# Designing a nanobody against the toxin RelE

The target is the bacterial addiction module toxin RelE.

Target sequence: MYKLLISDRARKELKKISRLHQEAIITALVEIKSDPLSGKPLKRELTGRISYRVGVYRIIYKINKLDKTIQIMTAGHRSIVYN

Starting nanobody, numbered sequentially rather than by an antibody scheme: QVQLQESGGGLVQAGGSLRLSCAASGRDAWLYDAGWYRQAPGKEREFVATISLRGSTNYADSVKGRFTISRDNAKNTVYLQMNSLKPEDTAVYYCAAAVVTLGPTPIEIDLNFKYWGQGTQVTVSS

The predicted pose of the binder on its target:
């Protein structure tokens, strides 16, 4: 069973999002915990990270198979999370 | 630390209405799925209604059409509107929920209803 960790940065980003969109993102976090491979693997300098789509928002995370952890790196609008 | 607190119980005549509230306290806590259960004296606790985070609802057959569960996620609060109350609705009503917290690390997401309030008494007189 994977443990889900949220970075301070990601937590702060989530708090800036409207409560309605926070609800969708919380649902996505539950889905990621239950199926960590459901997101889209990223490439190039973001290799090793995975992107999960929530409308116009994206959750960027990594899976550590040795520690059985999922680290949520950032969460925000799709126009800024890949920069 | 998350705590659930029910309110809105009381004494009401048959045919009347009551609105129960369940507020979750706790910094950075989100009510996920939540529900209402009730326990009459000498009986086992029974399901009344549930509501998912997205608002999908389920009801016990005995309350369908009379009770409405709703939520205000901005207030971390779930409600139970009880109309057309009957003496057999008399019970202690408990709020139960799954709660997600955005703690530093690690976060444990447990979808079971492991958070419970202390209960609020509803008494329906004939």

All structures and effects on binding described here are computed, and none has been tested experimentally.

## Y32→G/I107→T

Might the Y32→G/I107→T variant be expected to bind RelE more poorly than the starting nanobody? No; binding should be similar.

The starting nanobody cannot be placed reliably on the target, so there are no earlier contacts to compare. In the variant, G32 in CDR1 makes no lasting contact, and T107 in CDR3 only grazes target L4, L5 and I6. The start remains the working design, the one on which the next substitution is made.

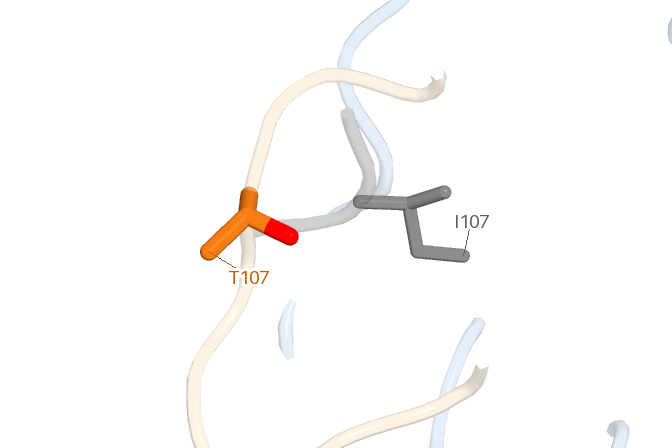
I107→T with the old binder laid onto the new pose, the old side chain gray and the new one orange; target residues, blue in other close-ups, are too distant to draw. These views use one predicted model apiece and draw its polar contacts as dashes; the description keeps to bonds found in a majority of the models.

## P106→T

Does P106→T weaken or strengthen the nanobody's grip? It is predicted to strengthen it greatly.

The complex now has a well-defined arrangement, although T106 in CDR3 only brushes the target strand from K3 to I6. Its neighbor I107 forms a backbone hydrogen bond with target L4. Proline restricts backbone shape, so removing it may let the loop lie along that strand. This becomes the working design.

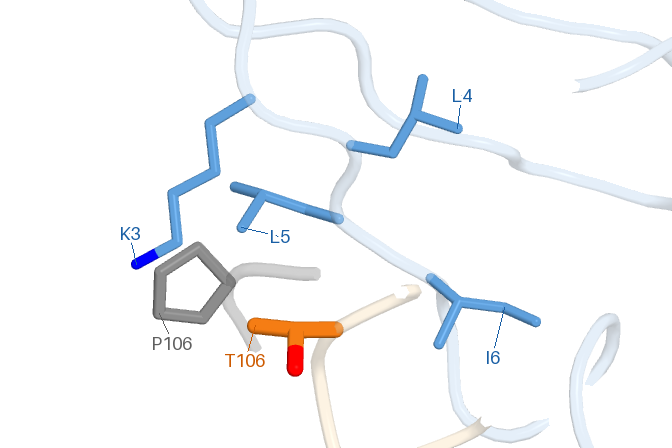
P106→T beside target K3, L4, L5 and I6.

## W30→I/Y32→Q

Does binding survive W30→I/Y32→Q intact? No, it is predicted to weaken sharply.

Both CDR1 residues rested on a target helix, W30 against Q22 and I26, and Y32 against I26 and V30. Without them, the nanobody has no reliable placement. Losing aromatic cover over the helix is a plausible cause, though neither substitution can be blamed alone. Both are dropped.

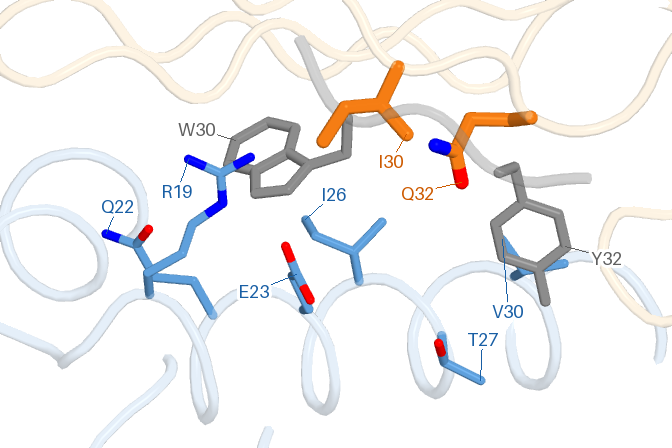
W30→I/Y32→Q with target R19, Q22, E23, I26, T27 and V30.

## R54→K

Should we expect poorer binding from R54→K? No; predicted binding is about the same.

In CDR2, R54 lies at the fringe of target E23 and T27, and lysine sits just as loosely near T27 and E31. The charge is preserved and there is little contact to lose, which may explain the tolerance. The working design keeps R54.

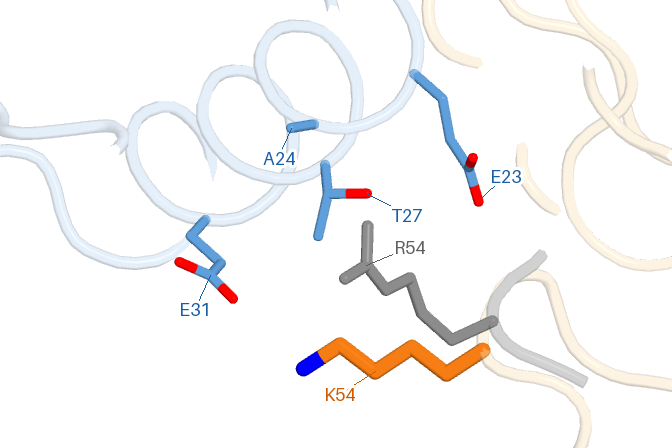
R54→K near target E23, A24, T27 and E31.

## L102→D

Does L102→D loosen or tighten the hold on RelE? It loosens the modeled hold severely.

L102 in CDR3 nestled against target L14, R11 and K15, and with aspartate no dependable arrangement emerges. An acid may look suited to those basic neighbors, but arginine and lysine also have long hydrocarbon stems. With L14, they probably form a greasy pocket in which burying a charge is costly. L102 stays.

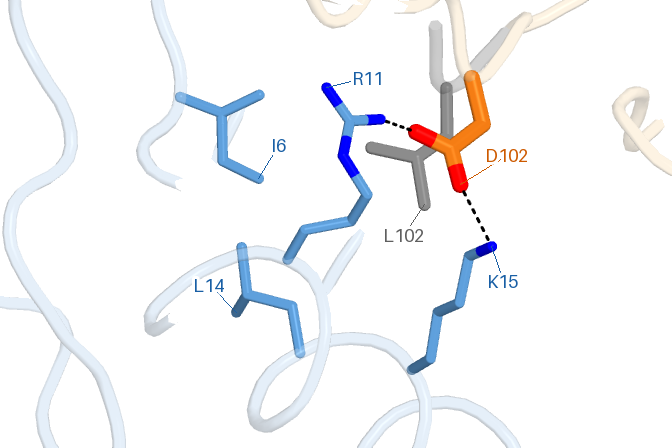
L102→D among target I6, R11, L14 and K15.

## G103→V

Does binding come through G103→V unharmed? No, it is expected to be far weaker.

Either residue at this CDR3 position only skims target I6 and R11, so local contacts do not explain the drop. Farther along, binder I109 loses contact with target L29. Glycine may permit a bend that branched valine resists, so the substitution could disturb the rest of the loop. G103 stays.

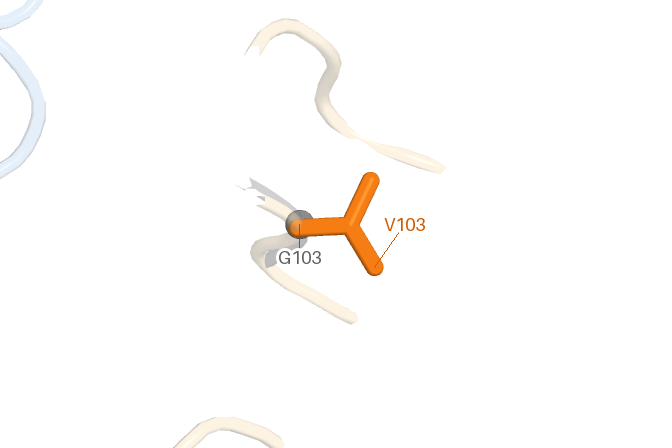
G103→V, with no target residue close enough to draw.

## I107→F

Might the I107→F variant bind more poorly? Yes, poorer binding is expected.

Phenylalanine keeps the backbone bond to target L4 and the contacts with L4, I6 and L29, and it also reaches L14 and I26. Binder R27 gains a backbone hydrogen bond to target R19. However, binder Y32 loses target I26, and binder I109 loses target L29. The larger ring seems to fit at the expense of other contacts, and I107 is retained.

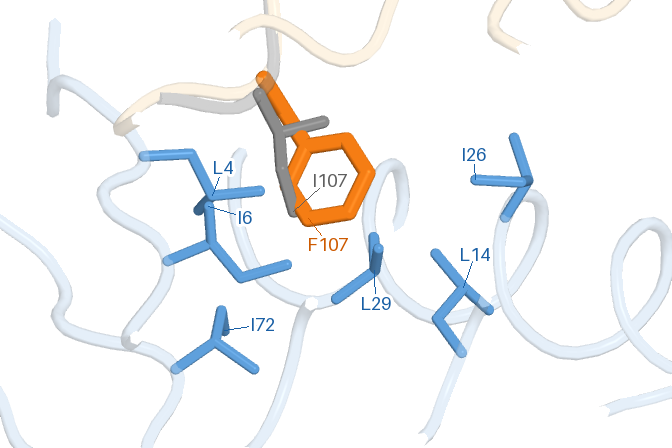
I107→F among target L4, I6, L14, I26, L29 and I72.

## Y32→K/L53→I

Would Y32→K/L53→I weaken or strengthen the grip? It should strengthen it, according to the prediction.

K32 keeps the tyrosine's contact with target V30 but not I26. In CDR2, I53 settles against target T27, which leucine only grazed, and R54 gains a salt bridge to target E31. Binder I109 and L111 lose their contacts with target L29 and V30, respectively. Better seating of CDR2 may outweigh the losses, but neither substitution can claim the credit alone. Both enter the working design.

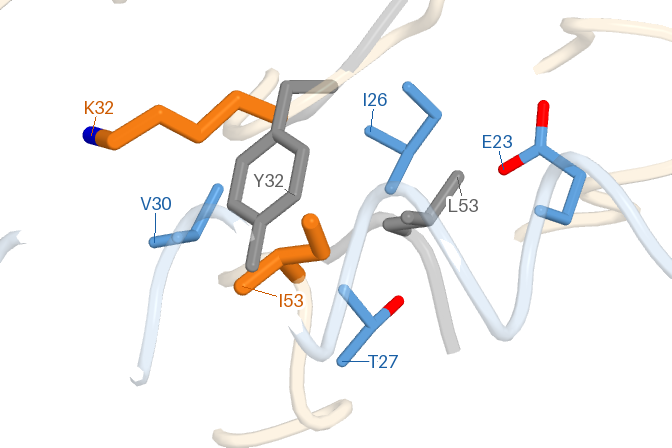
Y32→K/L53→I with target E23, I26, T27 and V30.

## T105→N

Does binding survive T105→N? Yes, it is predicted to stay much the same.

Both residues form a backbone-to-backbone hydrogen bond from CDR3 to target I6. That bond does not use the side chain, which probably explains the indifference. The working design keeps T105.

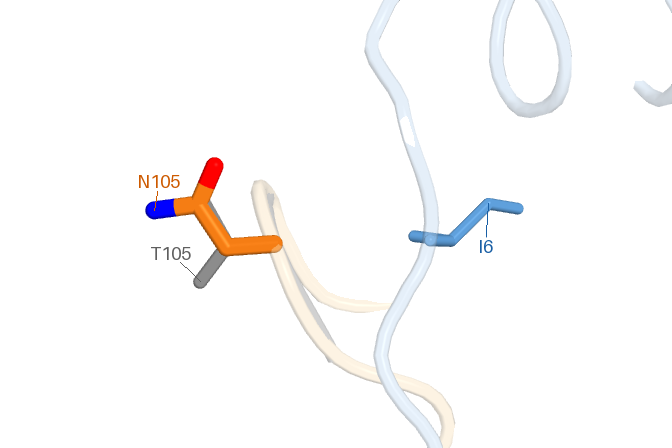
T105→N beside target I6.

## V100→I/L102→I

Is V100→I/L102→I likely to reduce binding? Yes, weaker binding is predicted.

In CDR3, I100 adds target V30 to the valine's contact with I26. But I102 moves onto I26 too, leaving the leucine's site among target I6, R11, L14 and K15. CDR1 also loses the salt bridge from D28 to target R11, and the hydrogen bonds from A29 and W30 to target R19 and Q22. Leucine's shape may matter as well as its greasiness, though the pair does not isolate this. Neither substitution is kept.

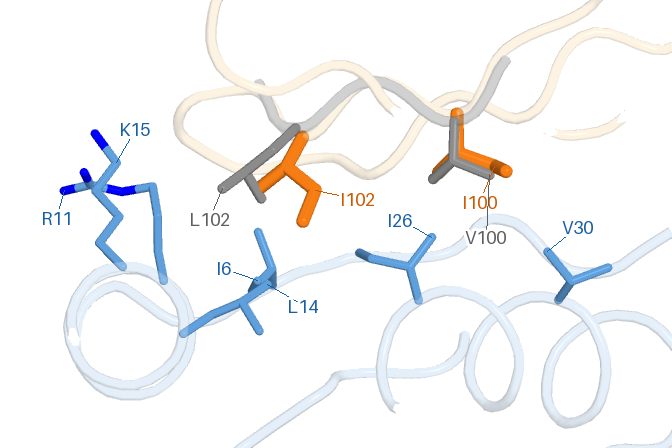
V100→I/L102→I with target I6, R11, L14, K15, I26 and V30.

## W30→Y/T106→E

Does W30→Y/T106→E tighten or loosen the grip? It loosens the predicted grip.

W30 lay against target R19, Q22 and I26 and hydrogen-bonded to Q22. Tyrosine keeps only the packing with Q22 and I26, and binder A29 loses its backbone bond to target R19. New contacts from E106 to target L5 and from binder I53 to target I26 apparently do not compensate. Either substitution could be responsible, and both are dropped.

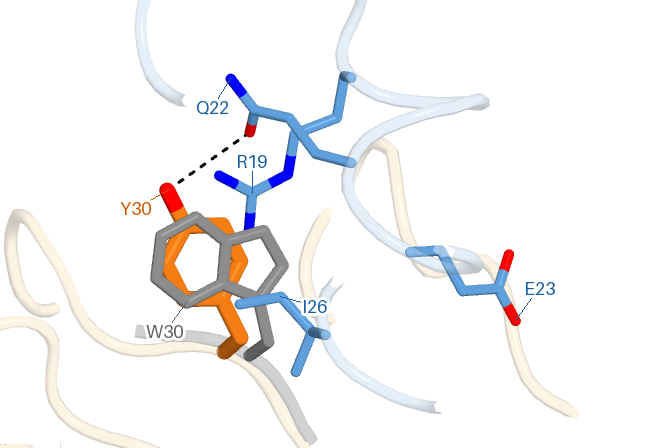
W30→Y with target R19, Q22, E23 and I26.

## I107→Y

Does binding withstand I107→Y? No, computed binding falls steeply.

Isoleucine sat among target L4, I6 and L29, whereas the tyrosine variant cannot be placed with confidence. As with phenylalanine, the ring is probably too bulky, and tyrosine also brings a polar hydroxyl to a hydrophobic site. I107 stays.

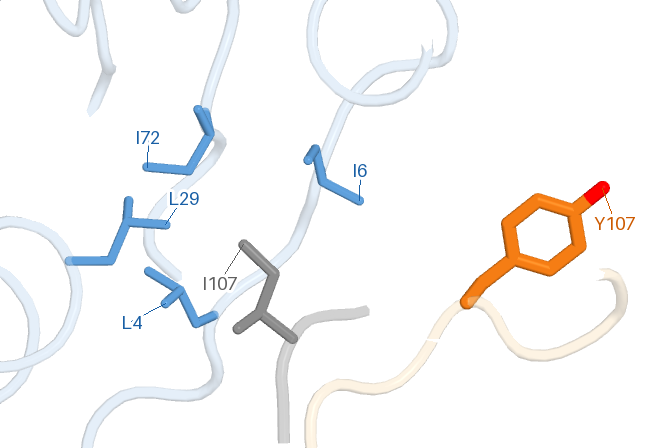
I107→Y laid onto the earlier design's pose, with target L4, I6, L29 and I72.

## A29→I

Might A29→I be expected to impair binding? No; the variant is predicted to bind better.

Alanine and isoleucine make the same backbone hydrogen bond from CDR1 to target R19, so the contacts do not explain the gain. I29 joins the working design.

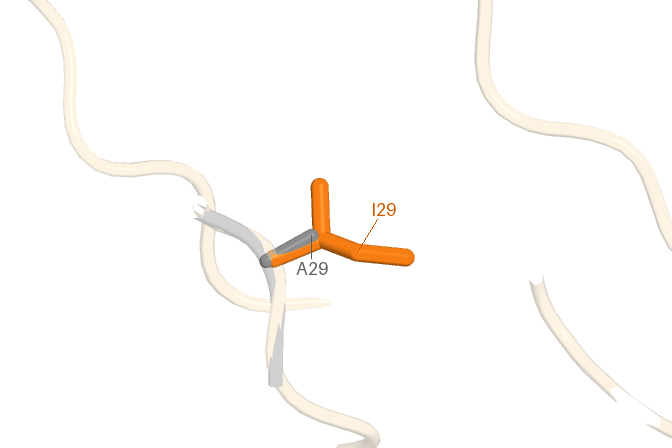
A29→I, with no target residue near enough to draw.

## W30→Y/T105→N

Will W30→Y/T105→N weaken or strengthen the hold on the target? It is expected to weaken it.

Y30 retains the contacts with target R19, Q22 and I26 and adds a hydrogen bond to Q22, which W30 lacks in this working design. N105 preserves the backbone bond to target I6. These contacts offer no clear cause. Since T105→N alone made little difference earlier, the smaller ring at position 30 is the likelier culprit. Neither substitution is kept.

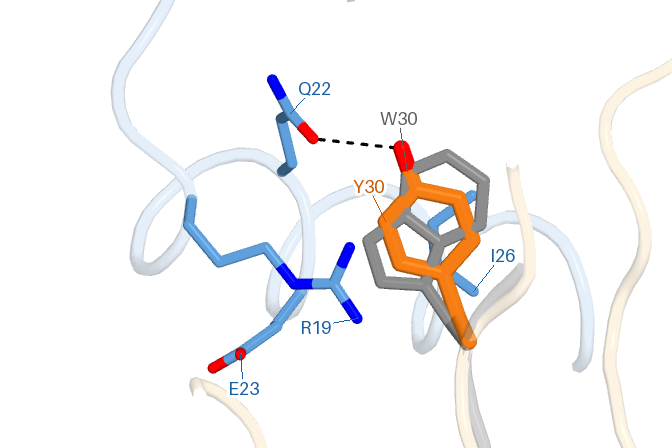
W30→Y beside target R19, Q22, E23 and I26.

## T106→V

Does binding remain intact with T106→V? Yes, modeled binding is essentially unchanged.

Valine, like threonine, only brushes target K3 through I6, which suggests that the hydroxyl is dispensable. The working design keeps T106.

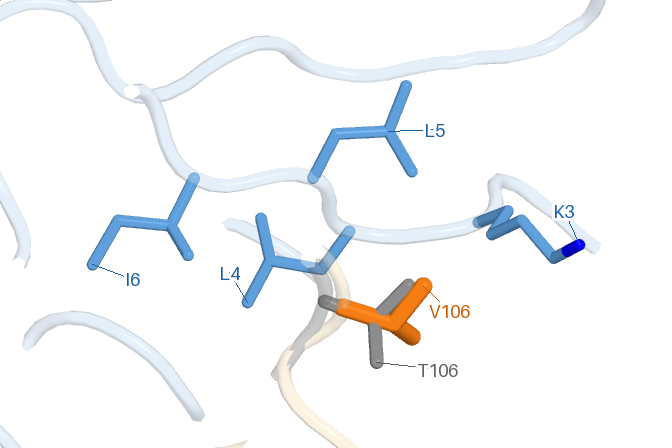
T106→V alongside target K3, L4, L5 and I6.

## I109→V

Could the I109→V variant bind more poorly? No; similar binding is expected.

I109 in CDR3 leans on target V30 and K33, while the shorter valine reaches only K33. Its contact with V30 therefore seems to contribute little. I109 is retained.

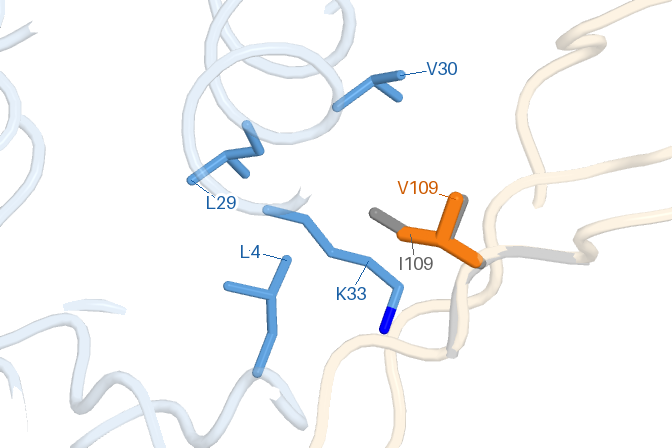
I109→V with target L4, L29, V30 and K33.

## T106→W

Does T106→W weaken or strengthen the grip? Neither; the predicted grip hardly changes.

Even tryptophan makes only glancing contact with target L4, L5 and I6. This side chain probably points away from the interface, which fits the idea that the earlier gain came from removing proline. T106 stays.

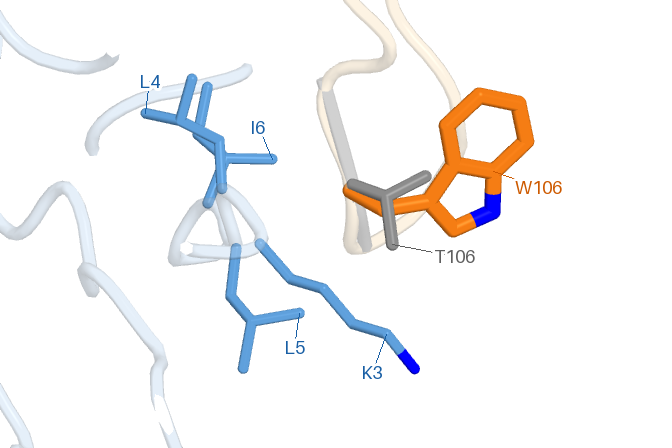
T106→W beside target K3, L4, L5 and I6.

## I107→V/N112→G

Does binding survive I107→V/N112→G intact? Yes, it is predicted to be about the same.

Valine preserves the backbone bond to target L4 and the contacts with L4, I6 and L29, so a smaller aliphatic residue appears acceptable. Position 112 in CDR3 has no persistent target contact before or after, while binder R54 gains contact with target T27. The working design is unchanged.

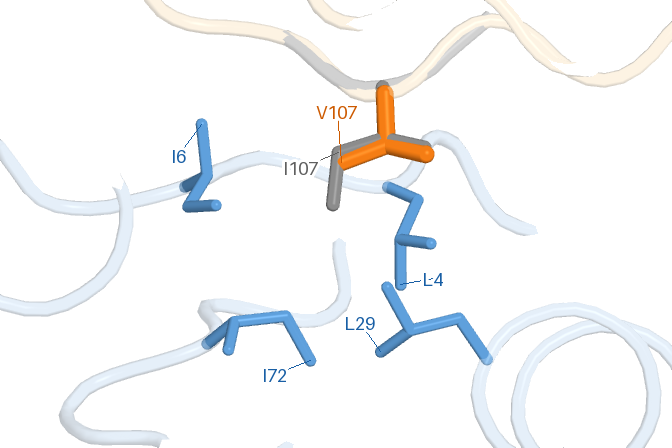
I107→V among target L4, I6, L29 and I72.

## T105→S

Might T105→S lead to poorer binding? No; the prediction is for similar binding.

Serine keeps the backbone bond to target I6, as threonine and asparagine do, again suggesting that the main chain does the work. T105 stays.

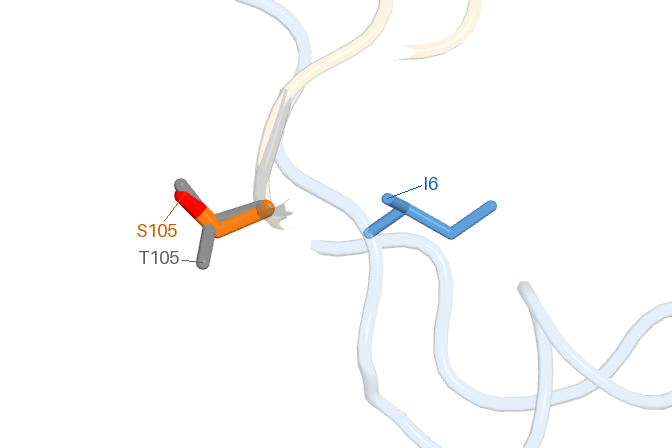
T105→S next to target I6.

## What RelE wants from a binder

The best design overall carries A29→I/Y32→K/L53→I/P106→T and is predicted to bind far better than the start.

Final sequence: QVQLQESGGGLVQAGGSLRLSCAASGRDIWLKDAGWYRQAPGKEREFVATISIRGSTNYADSVKGRFTISRDNAKNTVYLQMNSLKPEDTAVYYCAAAVVTLGPTTIEIDLNFKYWGQGTQVTVSS

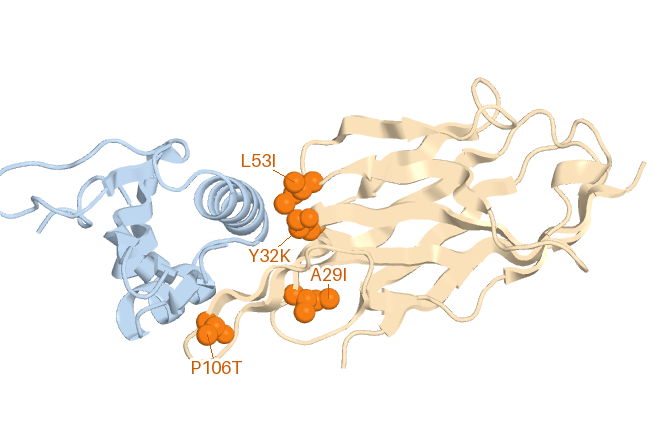
The final complex, with RelE pale blue, the nanobody pale orange and the side chains that differ from the start as orange spheres.

The predictions favor a CDR3 that pairs with the target strand, with binder positions 105 and 107 bonding backbone to backbone with target I6 and L4. Threonine, asparagine and serine all serve at 105, as do threonine, valine and tryptophan at 106. Position 107 suits a compact aliphatic side chain against target L4, I6 and L29. Leucine is favored at 102, among target I6, R11, L14 and K15, followed by glycine at 103.

Along the target's helical face, the predictions favor tryptophan at binder position 30, over target R19, Q22 and I26, with isoleucine at binder position 29. Binder V100, I53, K32 and I109 cover target I26, T27, V30 and K33, with K32 and I53 supported only as a pair. Salt bridges join binder D28 to target R11 and K15, and binder R54 to target E31. Framework residues N73, A74 and N76 add hydrogen bonds around target R19 and E23, though they and D28 are never varied.

The predictions argue against proline at 106, aromatic rings at 107, aspartate at 102, valine at 103 and, less certainly, smaller replacements for W30. A side chain that touches more of the target can still lower predicted binding if contacts elsewhere are lost.